# Interface mutations in a minibinder against XisI

The target is the bacterial XisI protein.

Target sequence: MDKLEQYRGYIQQLLTEYAQPSSANSEIEKQFISDLVHDHYQLVYVGWKNRRRTYGCVLHLDIKDNKIWIQHDGTEIGIADELVKLGVPKADIVLAFHEPLVRQYTGFAVG

Starting binder sequence: SEEEERERRYAEHKIGLHAFAYLLGRRAFEDPDAAEVLRRVEELIREAQERHDATPAFERARQLAREHGLEEVWEIAQERARR

In silico complex, binder last:
Amino acid sequence: MDKLEQYRGYIQQLLTEYAQPSSANSEIEKQFISDLVHDHYQLVYVGWKNRRRTYGCVLHLDIKDNKIWIQHDGTEIGIADELVKLGVPKADIVLAFHEPLVRQYTGFAVG
Amino acid sequence: SEEEERERRYAEHKIGLHAFAYLLGRRAFEDPDAAEVLRRVEELIREAQERHDATPAFERARQLAREHGLEEVWEIAQERARR
Repeated sequence: MDKLEQYRGYIQQLLTEYAQPSSANSEIEKQFISDLVHDHYQLVYVGWKNRRRTYGCVLHLDIKDNKIWIQHDGTEIGIADELVKLGVPKADIVLAFHEPLVRQYTGFAVG
Repeated sequence: SEEEERERRYAEHKIGLHAFAYLLGRRAFEDPDAAEVLRRVEELIREAQERHDATPAFERARQLAREHGLEEVWEIAQERARR
């Protein structure tokens, strides 16, 4: 299995885990949305809470330039650390929510 | 050099601000204080980027955390940022 196929598998595993219901709040659901052709992977929450429209991104990951780009991470633990635990080198992970200058100080890839 | 120190300090404060915004975002649904501070911190991050200086934003965000009883969240964010 090539590197990028492994990364796709890790992303699907993690987003599936984060999509599992974990609260009694049945009016909010998590939706795993993916574009396997262009390697865009997103988990969103959508619904209603206390008569307020609730919508937002939990995770947005891309595979780009042979690396995993974390465009958004709203998880409790931090998806970058989970990817490292699975065996993804830090050099193959970009904290894309940081500007390039700042990425130099994160210990992950700049791009 | 002096420029490298300035660049490093800017990056460290920005990373700390983003870590705080991240933890606030997790709480914003349930906690109006976290939601309000998050809105303010997002403005501060934008200002820091425009000015290429994150120290005033970092200090203000820390103060907002104190004002809203979110000091523990701030400390956890800074611990996370140092990783």

All structures and binding changes described here are computational predictions, and none has been checked by experiment.

## The target's Glu99–Tyr105 patch and the interface rim

The binder mutation Glu7→Tyr, in helix 1, is predicted to be strongly deleterious relative to the starting design, which is the first reference. Glu7 rests against target Leu101 and Tyr105 and hydrogen-bonds to the latter. The mutant cannot be placed reliably on the target, so its contacts are unknown, but the bulky ring may fit poorly where glutamate makes that bond.

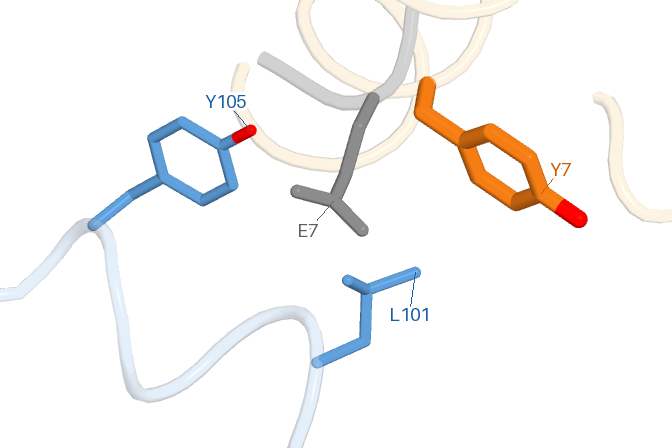
Binder Glu7→Tyr is shown with the old side chain in gray, the new one in orange, and target Leu101 and Tyr105 in blue. In every panel, a dashed line is a polar contact in that particular model; the text follows the consensus of the predictions, so the two can differ.

One helical turn along, Tyr10→Arg is also predicted to be strongly deleterious. Binder Tyr10 hydrogen-bonds to target Glu99 and lies against both it and Leu101, whereas the mutant has no dependable binding geometry. Although arginine could in principle pair with Glu99, the site appears to prefer an aromatic ring bearing a hydroxyl.

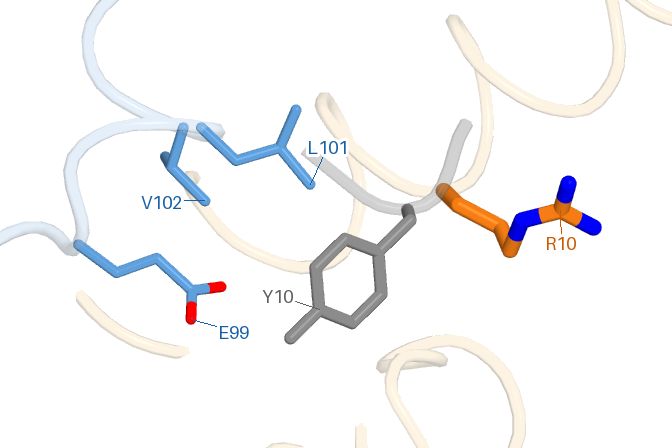
The Tyr10→Arg mutant is laid onto the reference pose beside target Glu99, Leu101 and Val102.

Lys14→Ala, also in helix 1, is predicted to be beneficial, and this mutant becomes the reference. Lys14 forms a salt bridge with target Glu99 and contacts Val102, while alanine only grazes His98 and Val102. A salt bridge need not be a net gain: immobilizing a flexible lysine and stripping water from its charge may cost more than the pairing returns.

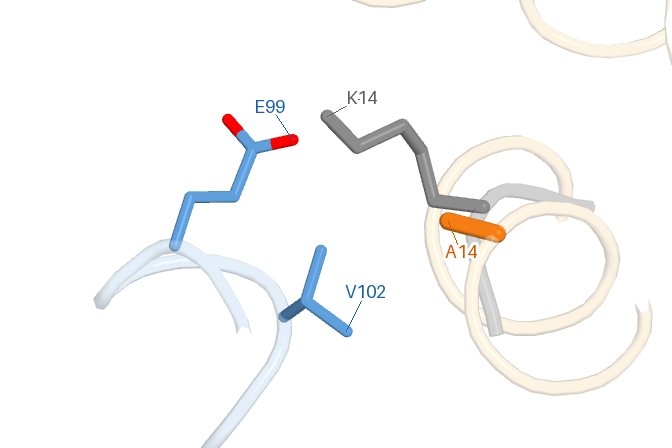
Lys14→Ala is shown with target Glu99 and Val102.

In binder helix 4, Arg80→Ile is predicted to be neutral and is not carried forward. Arg80 makes only marginal contact with target Ile77 in this reference, and isoleucine makes no persistent contact, so little seems to be lost or gained.

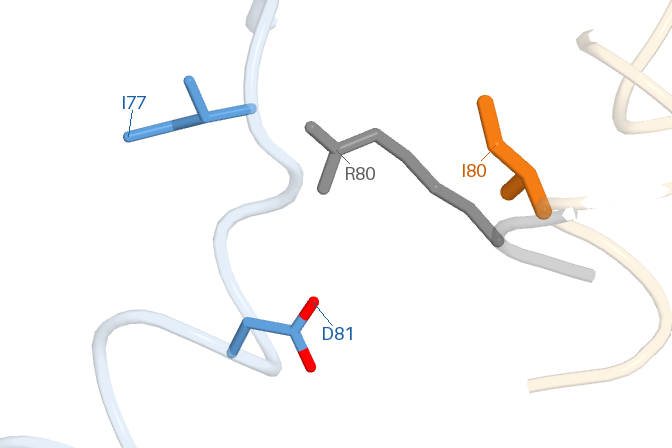
Arg80→Ile is shown with target Ile77 and Asp81.

The helix 1 mutation Arg8→Gly is predicted to be deleterious. Arg8 lies against target Tyr105, which glycine scarcely reaches. Loss of the long side chain is a likely cause, and glycine's flexibility may also weaken the helix.

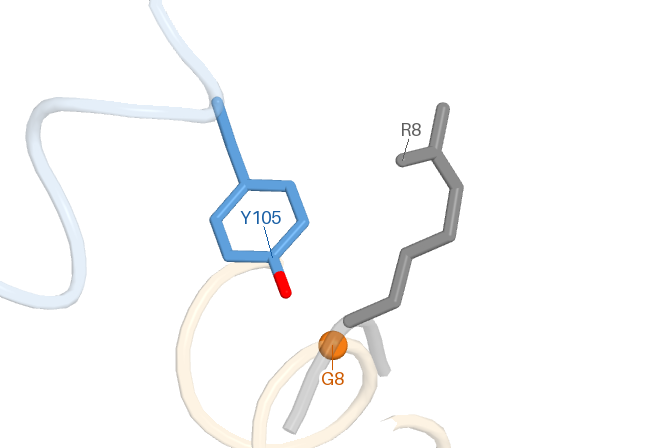
Arg8→Gly is shown with target Tyr105.

For Gln49→Tyr, in binder helix 2, the effect is predicted to be deleterious. Glutamine only brushes target Glu99, whereas tyrosine packs against it. The added contact does not explain the result, and it shows that touching more of the target need not improve a design.

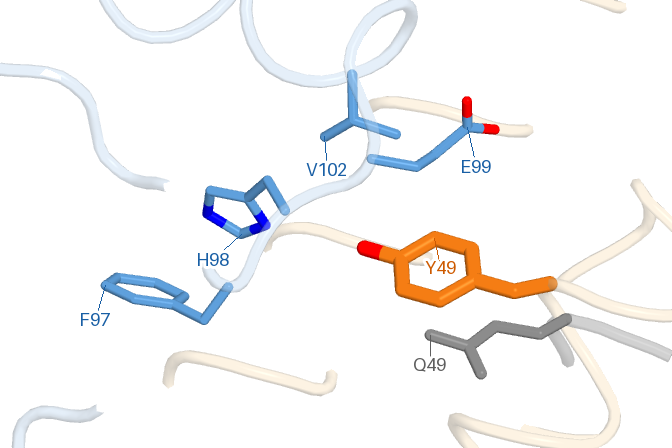
Gln49→Tyr is shown with target Phe97, His98, Glu99 and Val102.

At the binder's C-terminus, Arg83→Met is predicted to be neutral, leaving the reference unchanged. Arginine's faint contact with target Asp81 disappears, and methionine finds no stable partner. Binder Tyr22 also loses contact with target Phe97, with no evident penalty.

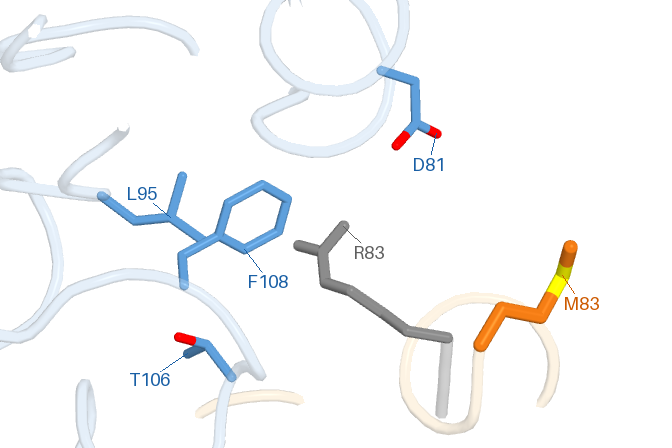
Arg83→Met is shown with target Asp81, Leu95, Thr106 and Phe108.

Arg8→Lys is likewise predicted to be neutral and is not adopted. Lysine lies against target Tyr105 as arginine does. Set beside the glycine mutant, this suggests that either long, positively charged side chain suits the aromatic ring.

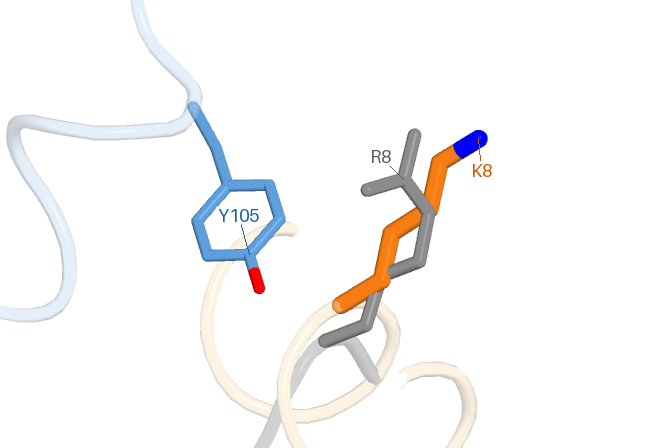
Arg8→Lys is shown with target Tyr105.

## Binder helix 1 and the C-terminus

Leu23→Ala, in helix 1, is predicted to be beneficial and joins Lys14→Ala in the reference. Leucine only skims target Glu76, and alanine has no lasting target contact, but nearby binder Arg26 gains a hydrogen bond to the backbone of target Thr75. The benefit may therefore be indirect, with the smaller side chain letting Arg26 settle against the target loop.

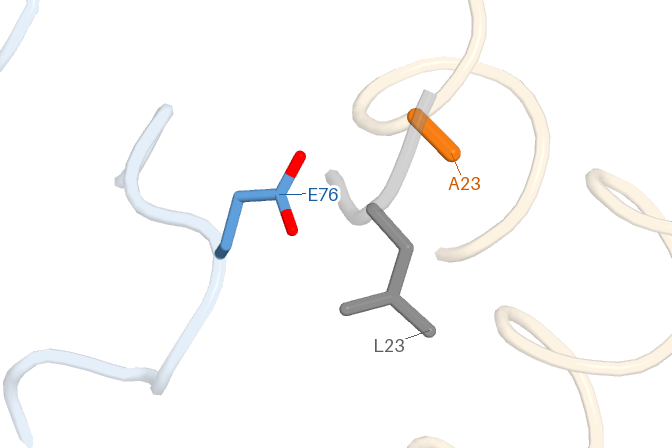
Leu23→Ala is shown with target Glu76.

Against this reference, Ala11→Leu is predicted to be strongly deleterious. The methyl group of binder Ala11 sits against target Val102 and Tyr105, and no reliable complex is obtained with leucine. Helix 1 probably approaches the target too closely here to admit a larger side chain, even a hydrophobic one.

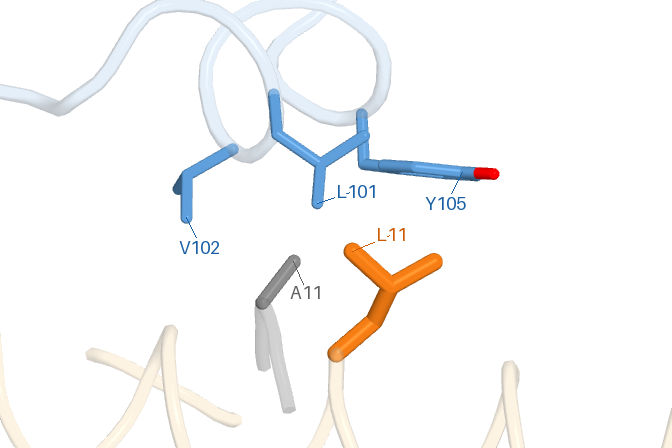
Ala11→Leu is shown with target Leu101, Val102 and Tyr105.

Near the far end of helix 1, Phe29→Ser is predicted to be neutral, and phenylalanine is retained. Its ring contacts target Lys49 and Thr54, while serine has no consistent contact. This packing appears to contribute little in the current reference.

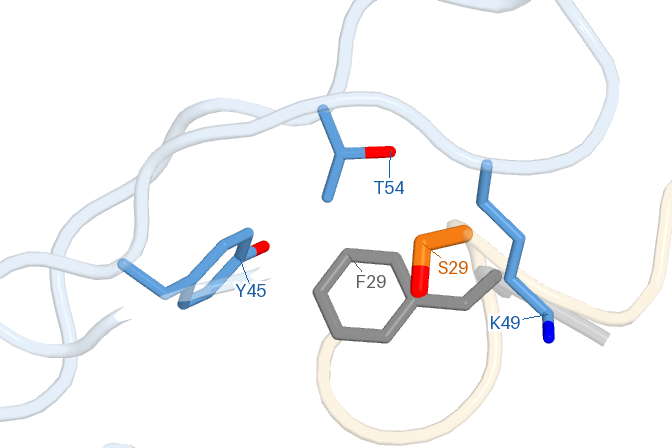
Phe29→Ser is shown with target Tyr45, Lys49 and Thr54.

Ala11→Glu is predicted to be strongly deleterious. In place of alanine's close fit against target Val102 and Tyr105, the mutant again yields no trustworthy arrangement. Similar outcomes for leucine and glutamate point to size as the shared problem, with burial of a charge a possible further cost.

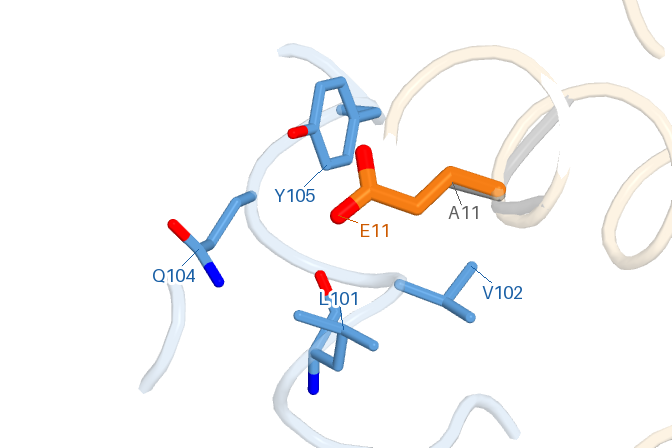
The Ala11→Glu mutant is laid onto the reference pose beside target Leu101, Val102, Gln104 and Tyr105.

The C-terminal mutation Arg83→Thr is predicted to be deleterious. In this reference Arg83 forms a salt bridge with target Asp81, whereas threonine does not stay in contact with the target. Binder Arg26 also loses its packing against target Gly74 and Thr75 and its hydrogen bond to the Thr75 backbone. Methionine was tested in a reference that had neither the salt bridge nor that hydrogen bond, which may explain why it was tolerated.

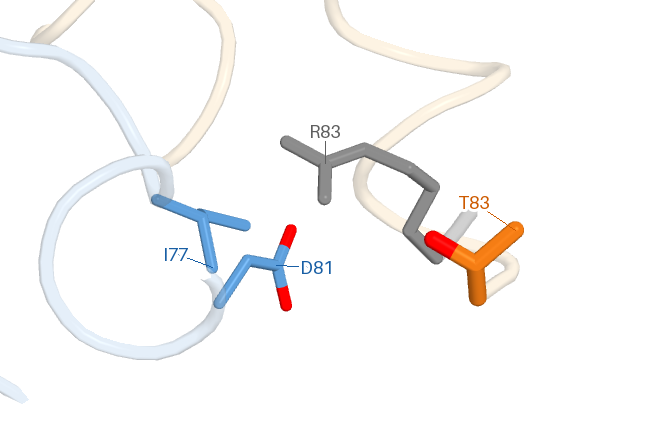
Arg83→Thr is shown with target Ile77 and Asp81.

In helix 1, Arg26→Lys is predicted to be deleterious. Lysine preserves the packing and salt bridge with target Glu76, but not the contacts with Gly74 and Thr75, including the backbone hydrogen bond. Binder Tyr22 also parts from target His72. Charge alone thus seems insufficient, and arginine's broad, hydrogen-bonding guanidinium group probably matters.

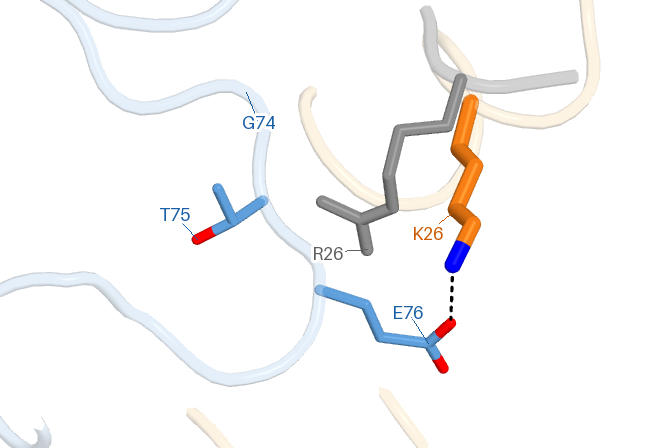
Arg26→Lys is shown with target Gly74, Thr75 and Glu76.

Arg8→Val is predicted to be deleterious as well. Valine still contacts target Tyr105, but the interface shifts elsewhere. Binder Tyr22 exchanges target His72 and Phe97 for packing and a backbone hydrogen bond at Thr75, and binder Arg26 loses target Gly74. Together, the position 8 mutants suggest a need for length, positive charge or good helix propensity, none of which glycine or valine offers.

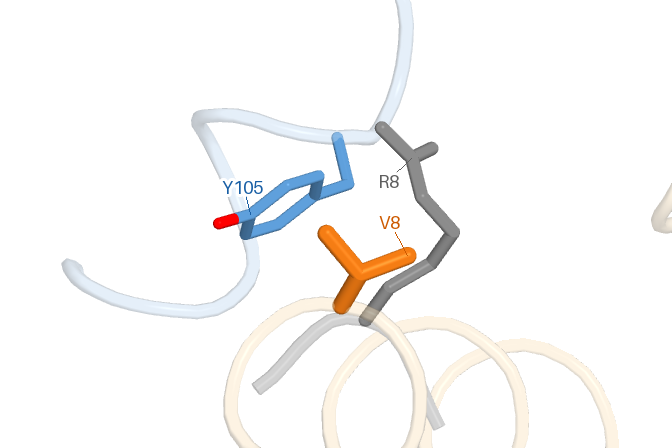
Arg8→Val is shown with target Tyr105.

## The target's Asp73–Thr75 backbone and nearby strands

Tyr22→Ser, in binder helix 1, is predicted to be strongly beneficial and is carried into the reference. Tyrosine lies against target His72, Asp73 and Phe97. Serine instead hydrogen-bonds to the backbone of Asp73 and Thr75 and adds a main-chain to main-chain bond with Thr75. Along the helix, binder Ala14, Ile15 and His18 gain packing against target Val102, Thr106 and Phe97, respectively, although Arg26 gives up its packing against target Gly74 and its hydrogen bond to Thr75. A plausible reading is that removing the ring lets the helix sit closer, while the small hydroxyl satisfies exposed backbone groups.

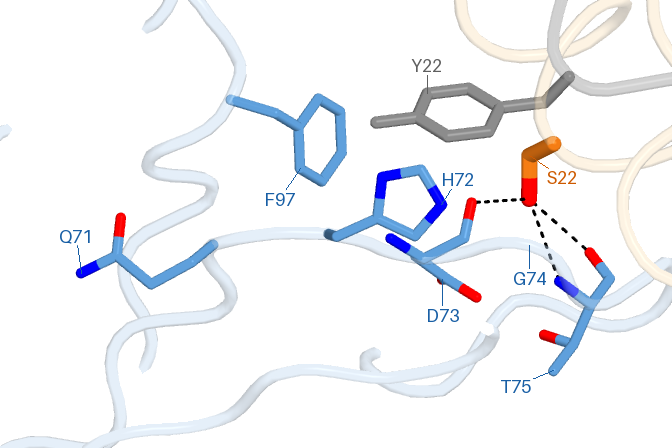
Tyr22→Ser is shown with target Gln71, His72, Asp73, Gly74, Thr75 and Phe97.

On this background, Arg26→Tyr is predicted to be deleterious. Arg26 now lies against target Tyr18, Tyr45, Val58 and Thr75 and hydrogen-bonds to Tyr45, though it is close to the like charge of Lys30. Tyrosine keeps the packing with Tyr45 and Val58 and a main-chain bond to Gly74. It also contacts and hydrogen-bonds to Lys30, while binder Glu30 gains a bond to target Tyr45. These gains and the relief of charge repulsion apparently do not offset losing arginine's contacts with Tyr18 and Thr75 and its own bond to Tyr45.

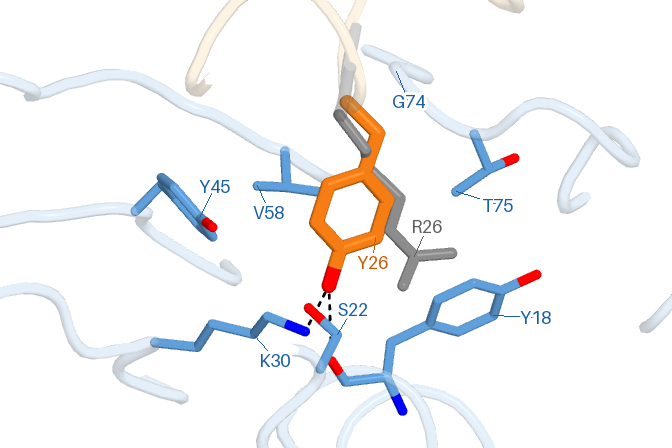
Arg26→Tyr is shown with target Tyr18, Lys30, Tyr45, Val58, Gly74 and Thr75.

The binder mutation Ser22→Asp is predicted to be strongly deleterious. Serine's hydrogen bonds to target Asp73 and Thr75 give way to a glancing contact with Asp73. Binder Arg26 regains its bond to the Thr75 backbone, but binder Ala14, Ile15 and Arg26 lose their packing against target Val102, Thr106 and Tyr18, respectively. A carboxylate cannot donate hydrogen bonds as a hydroxyl does and may be repelled by Asp73, which could unseat the helix.

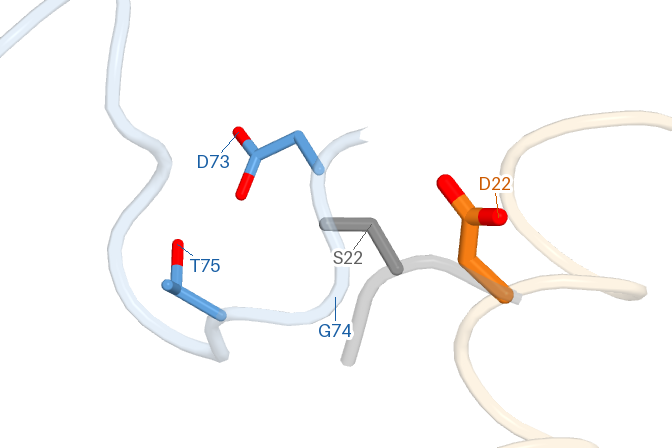
Ser22→Asp is shown with target Asp73, Gly74 and Thr75.

## The interface as a whole

The highest-ranked design in the series is Lys14→Ala/Tyr22→Ser/Leu23→Ala. Relative to the start, this combination is predicted to be strongly beneficial, and its interface is modelled with confidence.

Final binder sequence: SEEEERERRYAEHAIGLHAFASALGRRAFEDPDAAEVLRRVEELIREAQERHDATPAFERARQLAREHGLEEVWEIAQERARR

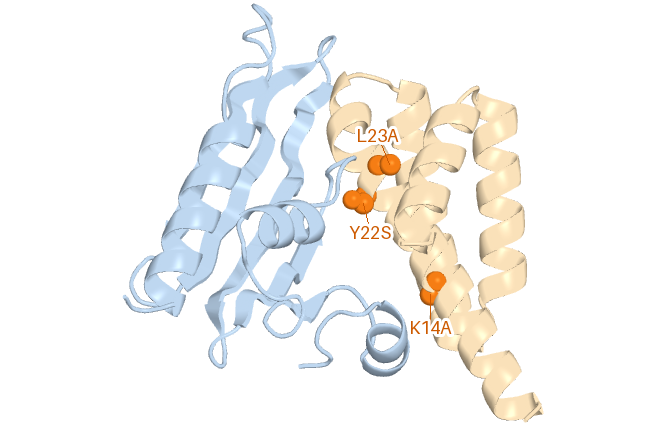
The final complex is shown with the target in pale blue, the binder in pale orange, and the side chains that differ from the start as orange spheres.

The predictions favor a binder that lays one helix closely across two regions of XisI. At the target's Glu99–Tyr105 patch, they favor binder Glu7 and Tyr10, which combine packing with hydrogen bonds, and a long, positive arginine or lysine at position 8. Alanine is preferred at positions 11 and 14. Binder Ile15 and His18 add packing, but were not varied.

At the target's Asp73–Thr75 segment, the predictions favor a small hydrogen-bond donor, serine, at binder position 22, with alanine beside it at 23 and arginine at 26 reaching toward target Tyr18 and Tyr45. Binder Arg83 appears worth keeping where it pairs with target Asp81, although that pairing is absent from the final model. Binder Phe29 and Arg80 each tolerate the one replacement tried, but both were tested before Tyr22→Ser rearranged the contacts.

The binder changes most strongly disfavored in the predictions are larger side chains at 11, tyrosine or aspartate in place of serine at 22, tyrosine at 7 and arginine at 10. Glycine or valine at 8, lysine or tyrosine at 26 and tyrosine at 49 are also best avoided. Overall, a close fit and hydrogen bonds to the target backbone appear to count for more than added bulk.